The starting design is an antibody Fv set against a heavy-metal-associated domain-containing protein from Balneolaceae. Residues are numbered sequentially along each chain, rather than by an antibody numbering scheme.

Target sequence: MGSIEVYKTDVEDRVTAKSIVDTIRQSLPNCNPSFDLEDCDKVLRVESLNDEINESKIRNILQDYGYHMENLP

Starting design: VH: QVQLVQSGAEVKKPGSSVKVSCKASGYSILNFITHWVRQAPGQGLEWIGWIFLRLGATEYNEKFKGKATITADESTNTAYMELSSLRSEDTAVYYCARGALQIGPRYWGQGTLVTVSS VL: DIQMTQSPSTLSASVGDRVTITCRSSQSLLDSSGNNFLEWYQQKPGKAPKLLIYKAKYLISGVPARFSGSGSGTEFTLTISSLQPDDFATYYCFQLYSSPLTFGQGTKVEVK

Computed backbone of the complex, before any changes:
Amino acid sequence: MGSIEVYKTDVEDRVTAKSIVDTIRQSLPNCNPSFDLEDCDKVLRVESLNDEINESKIRNILQDYGYHMENLP
Amino acid sequence: QVQLVQSGAEVKKPGSSVKVSCKASGYSILNFITHWVRQAPGQGLEWIGWIFLRLGATEYNEKFKGKATITADESTNTAYMELSSLRSEDTAVYYCARGALQIGPRYWGQGTLVTVSS
Amino acid sequence: DIQMTQSPSTLSASVGDRVTITCRSSQSLLDSSGNNFLEWYQQKPGKAPKLLIYKAKYLISGVPARFSGSGSGTEFTLTISSLQPDDFATYYCFQLYSSPLTFGQGTKVEVK
């Protein structure tokens, strides 16, 4: 059973996006994150192999680079 | 968990130099900015400069150019700040701290007291 | 250089009070993306500063919700909605819009 969460972010460049994705994979190895920077909301999509996504940890990772995220409906 | 551990307090004579270390753990110093900030006794905070190894960049507050030299060693995950030609006015607590391009110093070392006296 | 001026320099308050600290910059801190490069730090004696708020308004994870930031351009405010015993400290604003990066002079919040 897996889960998917989608977040609006203010991440703007591909180098930073890659660094964030790599950090999420290292910190949350059951998660498969990806960015869609072409989207106006600079969307971060997180797939999890289990039922839970640790949103607080992901938010903290973005904050480490100085970026913000919020849930999308 | 992110941690910065600084070298211990130093007592130095005027005219000498000191090198303060800042060992990072829980992340690679290559990927983040390391700031140096000082605070003289009873005074406010003063930014000295930063190093960002991924960009090969350092930047200094003009006030500290020629006084401070900021370096880092990726292989030991340690940043350094050397202060030269020490004067009594250089007596302060010196902090290292991690930030990034879009956020300032977030994780701080414990501080290193440098006392300059005869 | 961007000068950062805080007011008041010292503030006496009681637990439960609403506390407001202002910070004025000599130049705008607003970038072309709509972000204000202004931060708020808390510092207690003998301790390193603690980042509370970044980009003027975003709360760092783990910082209590009674803290908030507002303002844009050259005028910024840190608000503590109901002061707690743990909040007696010195507060600094900080700009990272342009080099040299600069702190305000600090605002000491002390027991009335």

The Fv sits over the end of a target helix, which carries N60, Q63, D64 and Y65, and the loop that follows, G66 to H68. Heavy-chain R98 and R106 form salt bridges with target D64, while heavy-chain Y107 hydrogen-bonds to it and lies against it. Heavy-chain F32, A100, Q102 and I103 cover the stretch from D64 to Y67.

Light-chain Y54, K55, Y58, L59 and S61 run alongside target Q63 to H68. In a separate, acidic target loop, D10 pairs with light-chain K55 and E12 hydrogen-bonds to light-chain S33.

All structures and effects here are computed from models of the interface, not measured. Each round mutates the parent sequence, meaning the best design so far, and is compared with it.

## Round 1: heavy-chain 102, light-chain 54 and 61

The mutations are Q to Y at heavy-chain position 102, Y to R at light-chain position 54 and S to E at light-chain position 61. Together they are expected to reduce affinity.

In the parent, heavy-chain Q102 rests on target G66 and Y67. Light-chain Y54, a framework residue, lies against target Q63 and G66 and hydrogen-bonds to the backbone of Y67, while the backbone of light-chain S61 bonds to target Q63. The variant cannot be placed reliably on the target, so there are no new contacts to read. Losing the Y54 ring or putting a glutamate near an acidic surface could be costly, but no single mutation can be blamed. The starting design remains the parent.

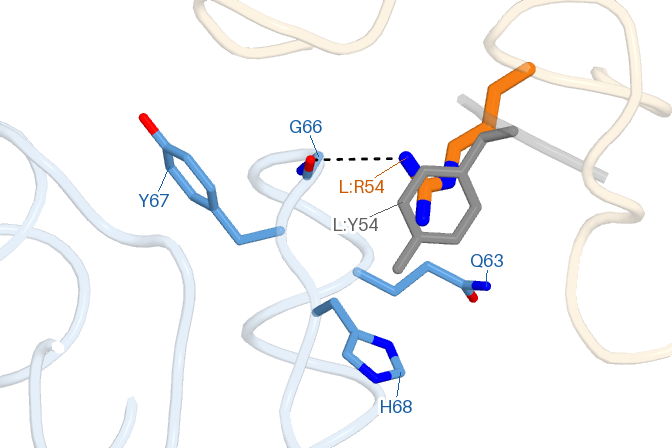
Y to R at light-chain position 54 beside target Q63, G66, Y67 and H68, with the old side chain gray, the new one orange and target residues blue. Here and below, any dashes link polar atoms that lie close in one sampled model; the text follows the consensus of the predictions, so the two can differ.

## Round 2: heavy-chain 30

Changing L to K at heavy-chain position 30, in CDR-H1, is expected to leave affinity about the same. Neither side chain makes a lasting contact with the target. A positive charge might suit an acidic target, but this one appears to have no partner within reach. The mutation is dropped.

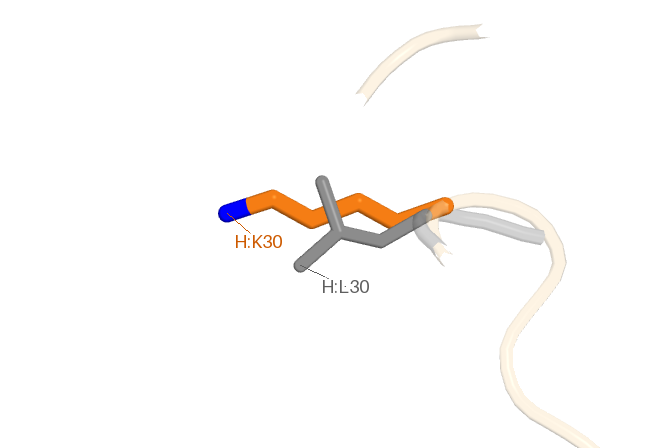
L to K at heavy-chain position 30, with no target residue near enough to draw.

## Round 3: light-chain 35

The mutation N to K at light-chain position 35, in CDR-L1, is expected to enhance affinity. The asparagine has no stable contact, whereas the lysine forms a salt bridge with target D10.

Lysine is longer and positively charged, so it can reach a carboxylate that already pairs with light-chain K55. The comparison with round 2 suggests that an added charge helps when it lands beside an opposite one. Light-chain K35 joins the parent sequence.

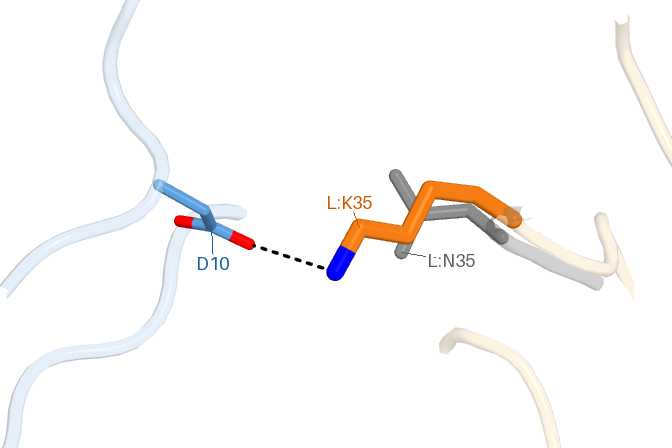
N to K at light-chain position 35, with target D10.

## Round 4: light-chain 61

With S to L at light-chain position 61, at the end of CDR-L2, affinity is expected to be enhanced. Serine contributes only a backbone hydrogen bond to target Q63. Leucine keeps that bond and also settles against target S56 and N60, on neighbouring turns of the helix.

Even polar residues offer carbon atoms for a nonpolar side chain to cover, and the gain probably comes from this extra packing. Light-chain L61 is carried forward alongside K35.

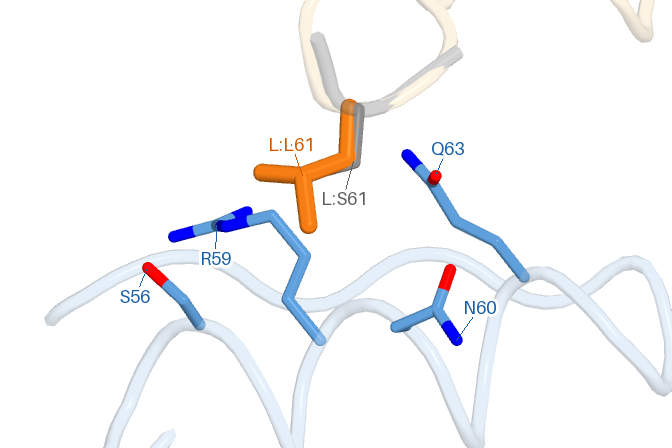
S to L at light-chain position 61, with target S56, R59, N60 and Q63.

## Round 5: heavy-chain 30

L to K at heavy-chain position 30 returns on the updated parent, and no appreciable change in affinity is expected. Both residues again stay clear of the target, so the light-chain mutations have apparently not brought this position into play. Leucine stays.

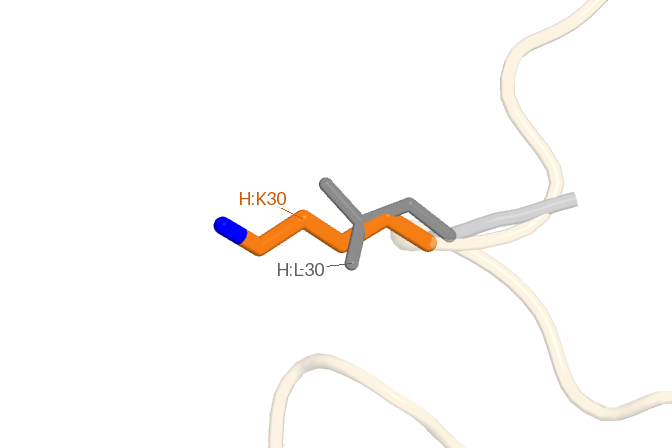
L to K at heavy-chain position 30, where no target residue is close enough to appear.

## Round 6: light-chain 33

Affinity is expected to hold steady with S to V at light-chain position 33, in CDR-L1. The serine hydrogen-bonds to target E12 in the starting design, but only grazes it in the current parent. Valine has no hydroxyl and makes no lasting contact. A marginal interaction seems to cost little when removed, and the parent is unchanged.

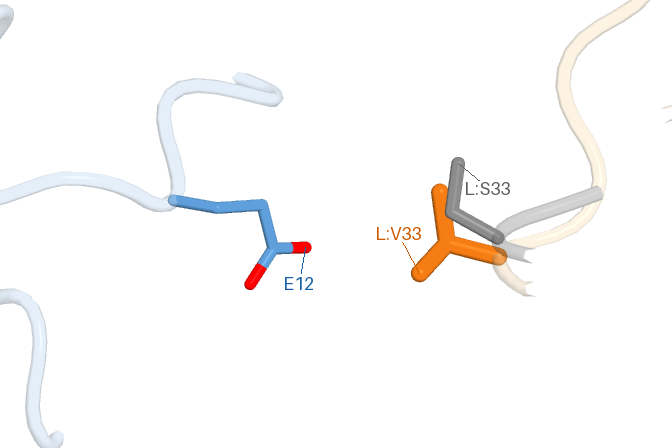
S to V at light-chain position 33, with target E12.

## Round 7: heavy-chain 32 and 98, light-chain 61

This round combines F to Y at heavy-chain position 32, R to L at heavy-chain position 98 and L to T at light-chain position 61. The set is expected to reduce affinity sharply.

Heavy-chain Y32 still lies on target Y65 but no longer on D64, and heavy-chain L98 cannot replace the arginine's salt bridge to D64. Light-chain T61 keeps the backbone bond to target Q63 and adds a further hydrogen bond to it, but gives up the packing on S56 and N60.

The changes spread. Light-chain K35 lets go of target D10 and heavy-chain R106 loses its bond to target N60, while heavy-chain Y27 and N31 pick up contacts with target T23, S19 and Y65. This suggests a shifted Fv whose new contacts do not repay the losses, though the blame cannot be divided. None of the mutations is kept.

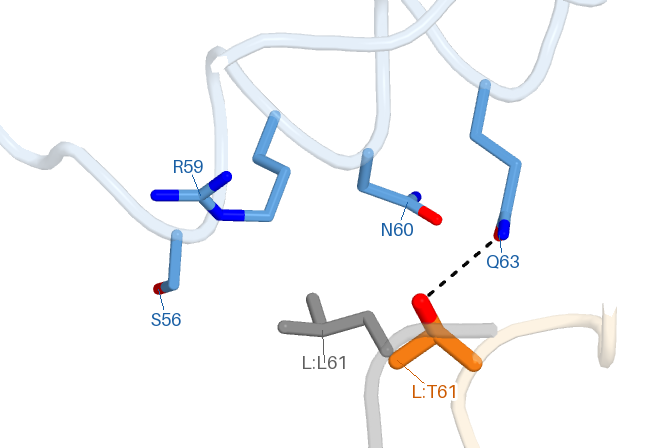
L to T at light-chain position 61, with target S56, R59, N60 and Q63.

## Round 8: heavy-chain 98

On its own, R to H at heavy-chain position 98, at the base of CDR-H3, is expected to leave affinity essentially unchanged. The salt bridge to target D64 disappears, since the shorter, mostly neutral histidine only brushes that residue.

Heavy-chain R106 and Y107 still engage D64, and light-chain K35 gains a hydrogen bond to the backbone of target D10, which may compensate. Loss of this salt bridge alone is therefore unlikely to explain round 7. The parent keeps its arginine.

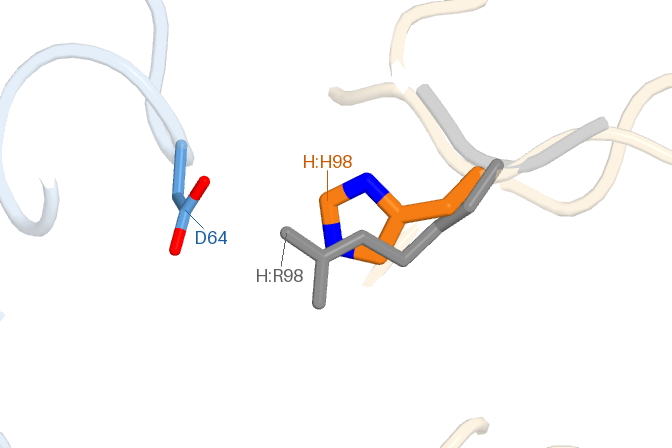
R to H at heavy-chain position 98, with target D64.

## Round 9: heavy-chain 102

Replacing Q with L at heavy-chain position 102, in CDR-H3, is expected to reduce affinity. Both side chains rest on target G66 and Y67, so the contacts do not explain the difference. Possibly a flexible chain with a polar tip suits this loop better than a branched, nonpolar one. Glutamine is retained.

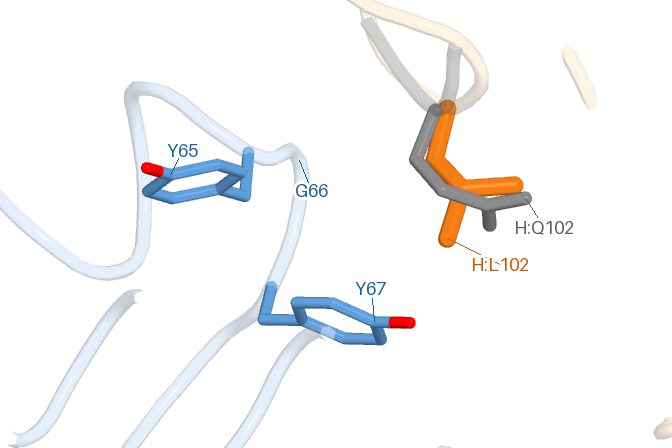
Q to L at heavy-chain position 102, with target Y65, G66 and Y67.

## Round 10: light-chain 61

For L to Y at light-chain position 61, the expectation is reduced affinity. Tyrosine preserves the backbone bond to target Q63 and the contact with S56, but loses the packing on N60. Its flat, rigid ring seems to fit the helix surface less well than leucine does, so more bulk need not mean more contact. Leucine stays.

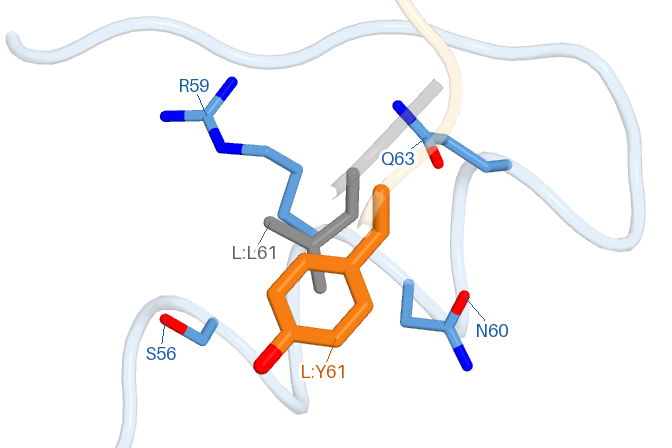
L to Y at light-chain position 61, with target S56, R59, N60 and Q63.

## Round 11: heavy-chain 107

The mutation Y to V at heavy-chain position 107, at the end of CDR-H3, is expected to reduce affinity. Tyrosine both hydrogen-bonds to target D64 and lies against it, while the short valine does neither.

Heavy-chain R106 gains hydrogen bonds to target Q63 and the backbone of N60, apparently too little to compensate. The tyrosine's reach and hydroxyl probably both serve its grip on D64, and it remains in the parent.

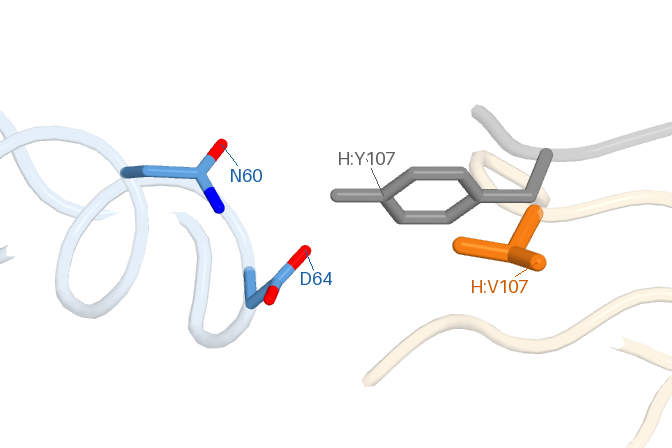
Y to V at heavy-chain position 107, with target N60 and D64.

## Round 12: light-chain 58

Reduced affinity is expected from Y to R at light-chain position 58, in CDR-L2. The tyrosine lies against target H68, a natural pairing of rings, whereas arginine finds no stable partner.

Light-chain Y54 also loses its hold on target Y67, and light-chain K35 no longer packs against target D10. Heavy-chain N31 gains contacts with target S19 and Y65, and heavy-chain F32 with target T23. Y58 may thus help seat the whole light chain, and it is retained.

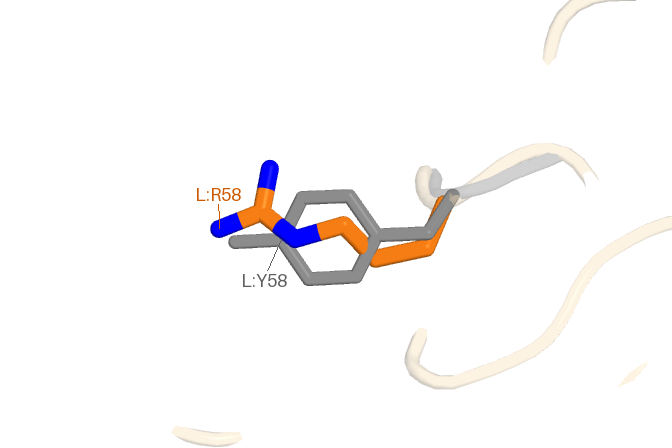
Y to R at light-chain position 58, with the old binder laid onto the new pose and no target residue near enough to draw.

## Round 13: heavy-chain 102 and 106, light-chain 61

Here Q to G at heavy-chain position 102 accompanies R to F at heavy-chain position 106 and L to S at light-chain position 61. The combination is expected to reduce affinity.

Heavy-chain G102, lacking a side chain, only skims target Y65 to Y67. Heavy-chain F106 lies against target D64 but cannot supply the arginine's salt bridge or its hydrogen bond to N60. Light-chain S61 keeps only the backbone bond to target Q63, undoing round 4.

Elsewhere, light-chain Y54 releases target Y67 and light-chain L59 loses its bond to target Q63. Heavy-chain N31 and F52 gain contacts with target Y65 and V15, but heavy-chain R54 comes close to the like charge of target K18. Each mutation plausibly contributes, and all are discarded.

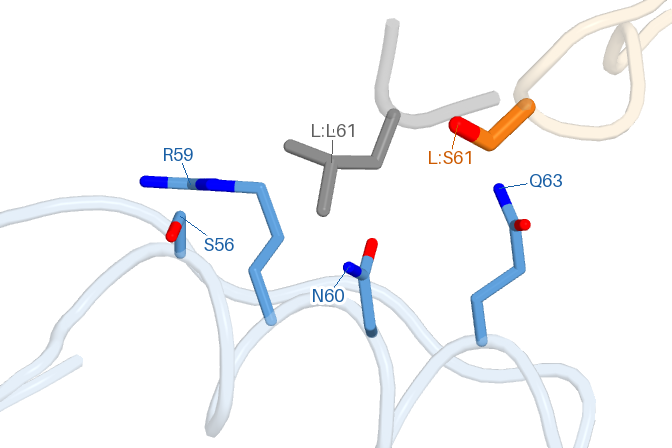
L to S at light-chain position 61, with target S56, R59, N60 and Q63.

## Round 14: heavy-chain 103

I to Y at heavy-chain position 103, in CDR-H3, is expected to reduce affinity greatly. Isoleucine sits against target G66, and with tyrosine the model finds no dependable binding position.

Glycine has no side chain, which lets a partner approach the backbone closely. The likely reading is that this snug site has no room for a large ring, although no reliable structure confirms it. Isoleucine stays.

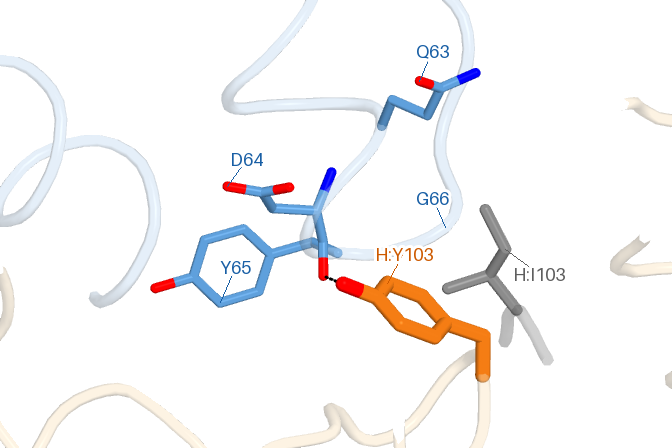
I to Y at heavy-chain position 103, with target Q63, D64, Y65 and G66.

## Round 15: heavy-chain 32

A large reduction in affinity is expected for F to G at heavy-chain position 32, in CDR-H1. The phenylalanine covers target D64 and Y65, and glycine leaves no lasting contact there. Removing the ring probably uncovers the end of the helix and may also loosen the CDR loop. This single mutation points to F32 as an anchor, and the parent keeps it.

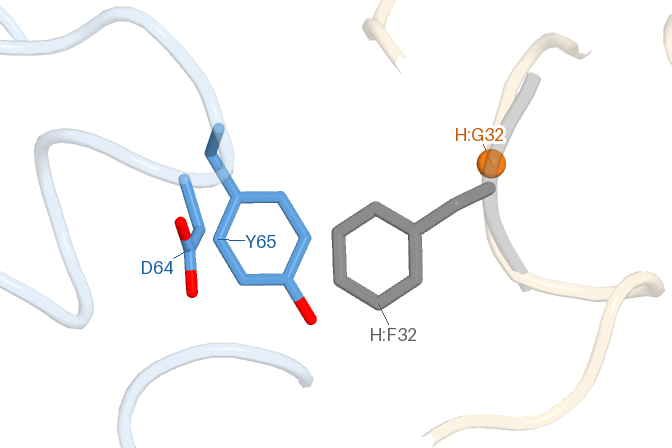
F to G at heavy-chain position 32, with target D64 and Y65.

## Round 16: heavy-chain 32 and 107, light-chain 35

The mutations are F to N at heavy-chain position 32, Y to D at heavy-chain position 107 and K to F at light-chain position 35. They are expected to reduce affinity substantially.

No trustworthy placement emerges, so we can reason only from the parent. The variant removes the ring covering target D64 and Y65, puts a negative charge where tyrosine bonds to D64, and takes away a positive partner of target D10. Earlier rounds suggest each is unfavorable, but their shares are unknown. The parent is unchanged.

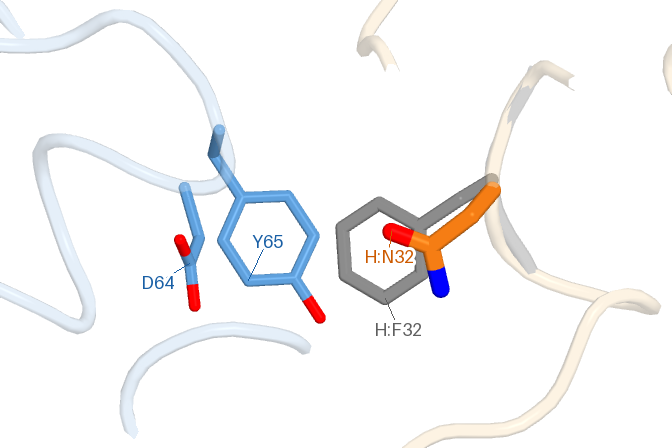
F to N at heavy-chain position 32, with the variant laid onto the earlier design's pose and target D64 and Y65 drawn.

## Round 17: heavy-chain 54, 98 and 101

The heavy chain takes R to K at position 54, R to K at position 98 and L to Q at position 101. Together these are expected to enhance affinity.

In CDR-H2, K54 just brushes target S19, where arginine has no stable contact. In CDR-H3, K98 preserves the salt bridge to target D64, and neither residue at position 101 holds on to the target. Heavy-chain Y107 stops packing against D64 but keeps its hydrogen bond.

These contacts do not explain the gain, and no single mutation can take the credit. All three enter the parent sequence.

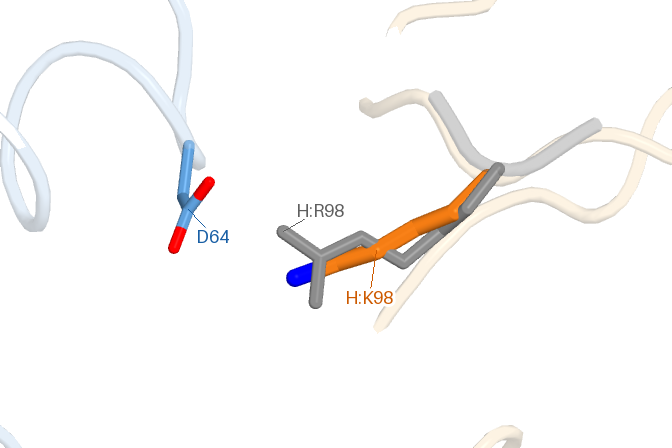
R to K at heavy-chain position 98, with target D64.

## Round 18: heavy-chain 102

With Q to K at heavy-chain position 102, affinity is expected to stay about level. Lysine rests on target G66 and Y67 as glutamine does, and forms no new salt bridge. Together with round 9, this suggests that the site accepts a long, flexible chain with a polar end, with no clear benefit from charge. Glutamine is retained.

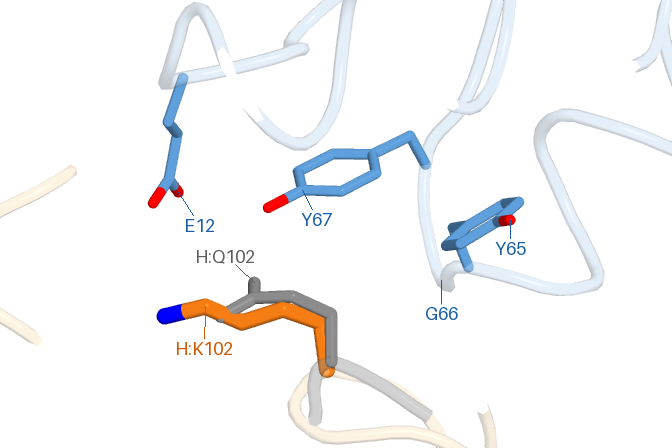
Q to K at heavy-chain position 102, with target E12, Y65, G66 and Y67.

## The final design and what the target wants

The best design is the one from round 17. It carries light-chain K35 and L61 with heavy-chain K54, K98 and Q101. Its interface is modelled with confidence, and its affinity is expected to be greatly enhanced over the starting design.

Final design: VH: QVQLVQSGAEVKKPGSSVKVSCKASGYSILNFITHWVRQAPGQGLEWIGWIFLKLGATEYNEKFKGKATITADESTNTAYMELSSLRSEDTAVYYCAKGAQQIGPRYWGQGTLVTVSS VL: DIQMTQSPSTLSASVGDRVTITCRSSQSLLDSSGKNFLEWYQQKPGKAPKLLIYKAKYLILGVPARFSGSGSGTEFTLTISSLQPDDFATYYCFQLYSSPLTFGQGTKVEVK

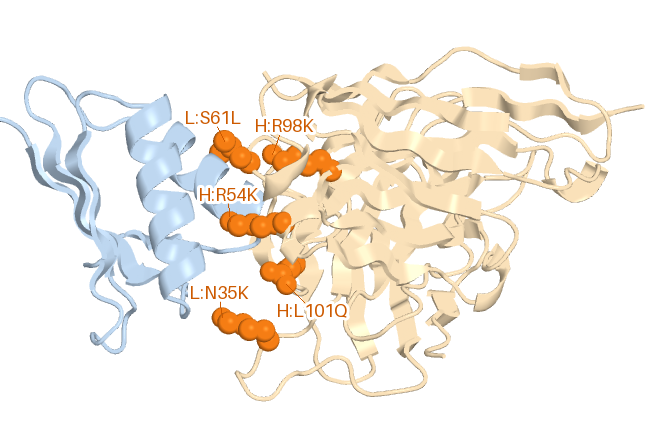
The whole final complex, with the target pale blue, the binder pale orange and side chains that differ from the start as orange spheres.

The predictions favor a close fit around target D64 to G66. That means an aromatic ring at heavy-chain 32, a hydrogen-bonding tyrosine at heavy-chain 107, a compact nonpolar residue such as isoleucine at heavy-chain 103, and a flexible, polar-tipped chain at heavy-chain 102. The best design also meets D64 with positive charges at heavy-chain 98 and 106, although 98 tolerates histidine and 106 is never tested alone.

On the light chain, the predictions favor lysine at 35 to join K55 at target D10, leucine at 61 against target S56 and N60, and tyrosine at 58 against target H68. Light-chain Y54 supports the neighbouring loop backbone, though its own share is not isolated.

They disfavor large rings at heavy-chain 103 and light-chain 61, leucine at heavy-chain 102, and small replacements for the rings at heavy-chain 32 and 107. Changes at heavy-chain 30 and light-chain 33 appear to offer little. Added charge is predicted to help where it reaches an acidic partner, and added bulk where it matches the shape of the surface.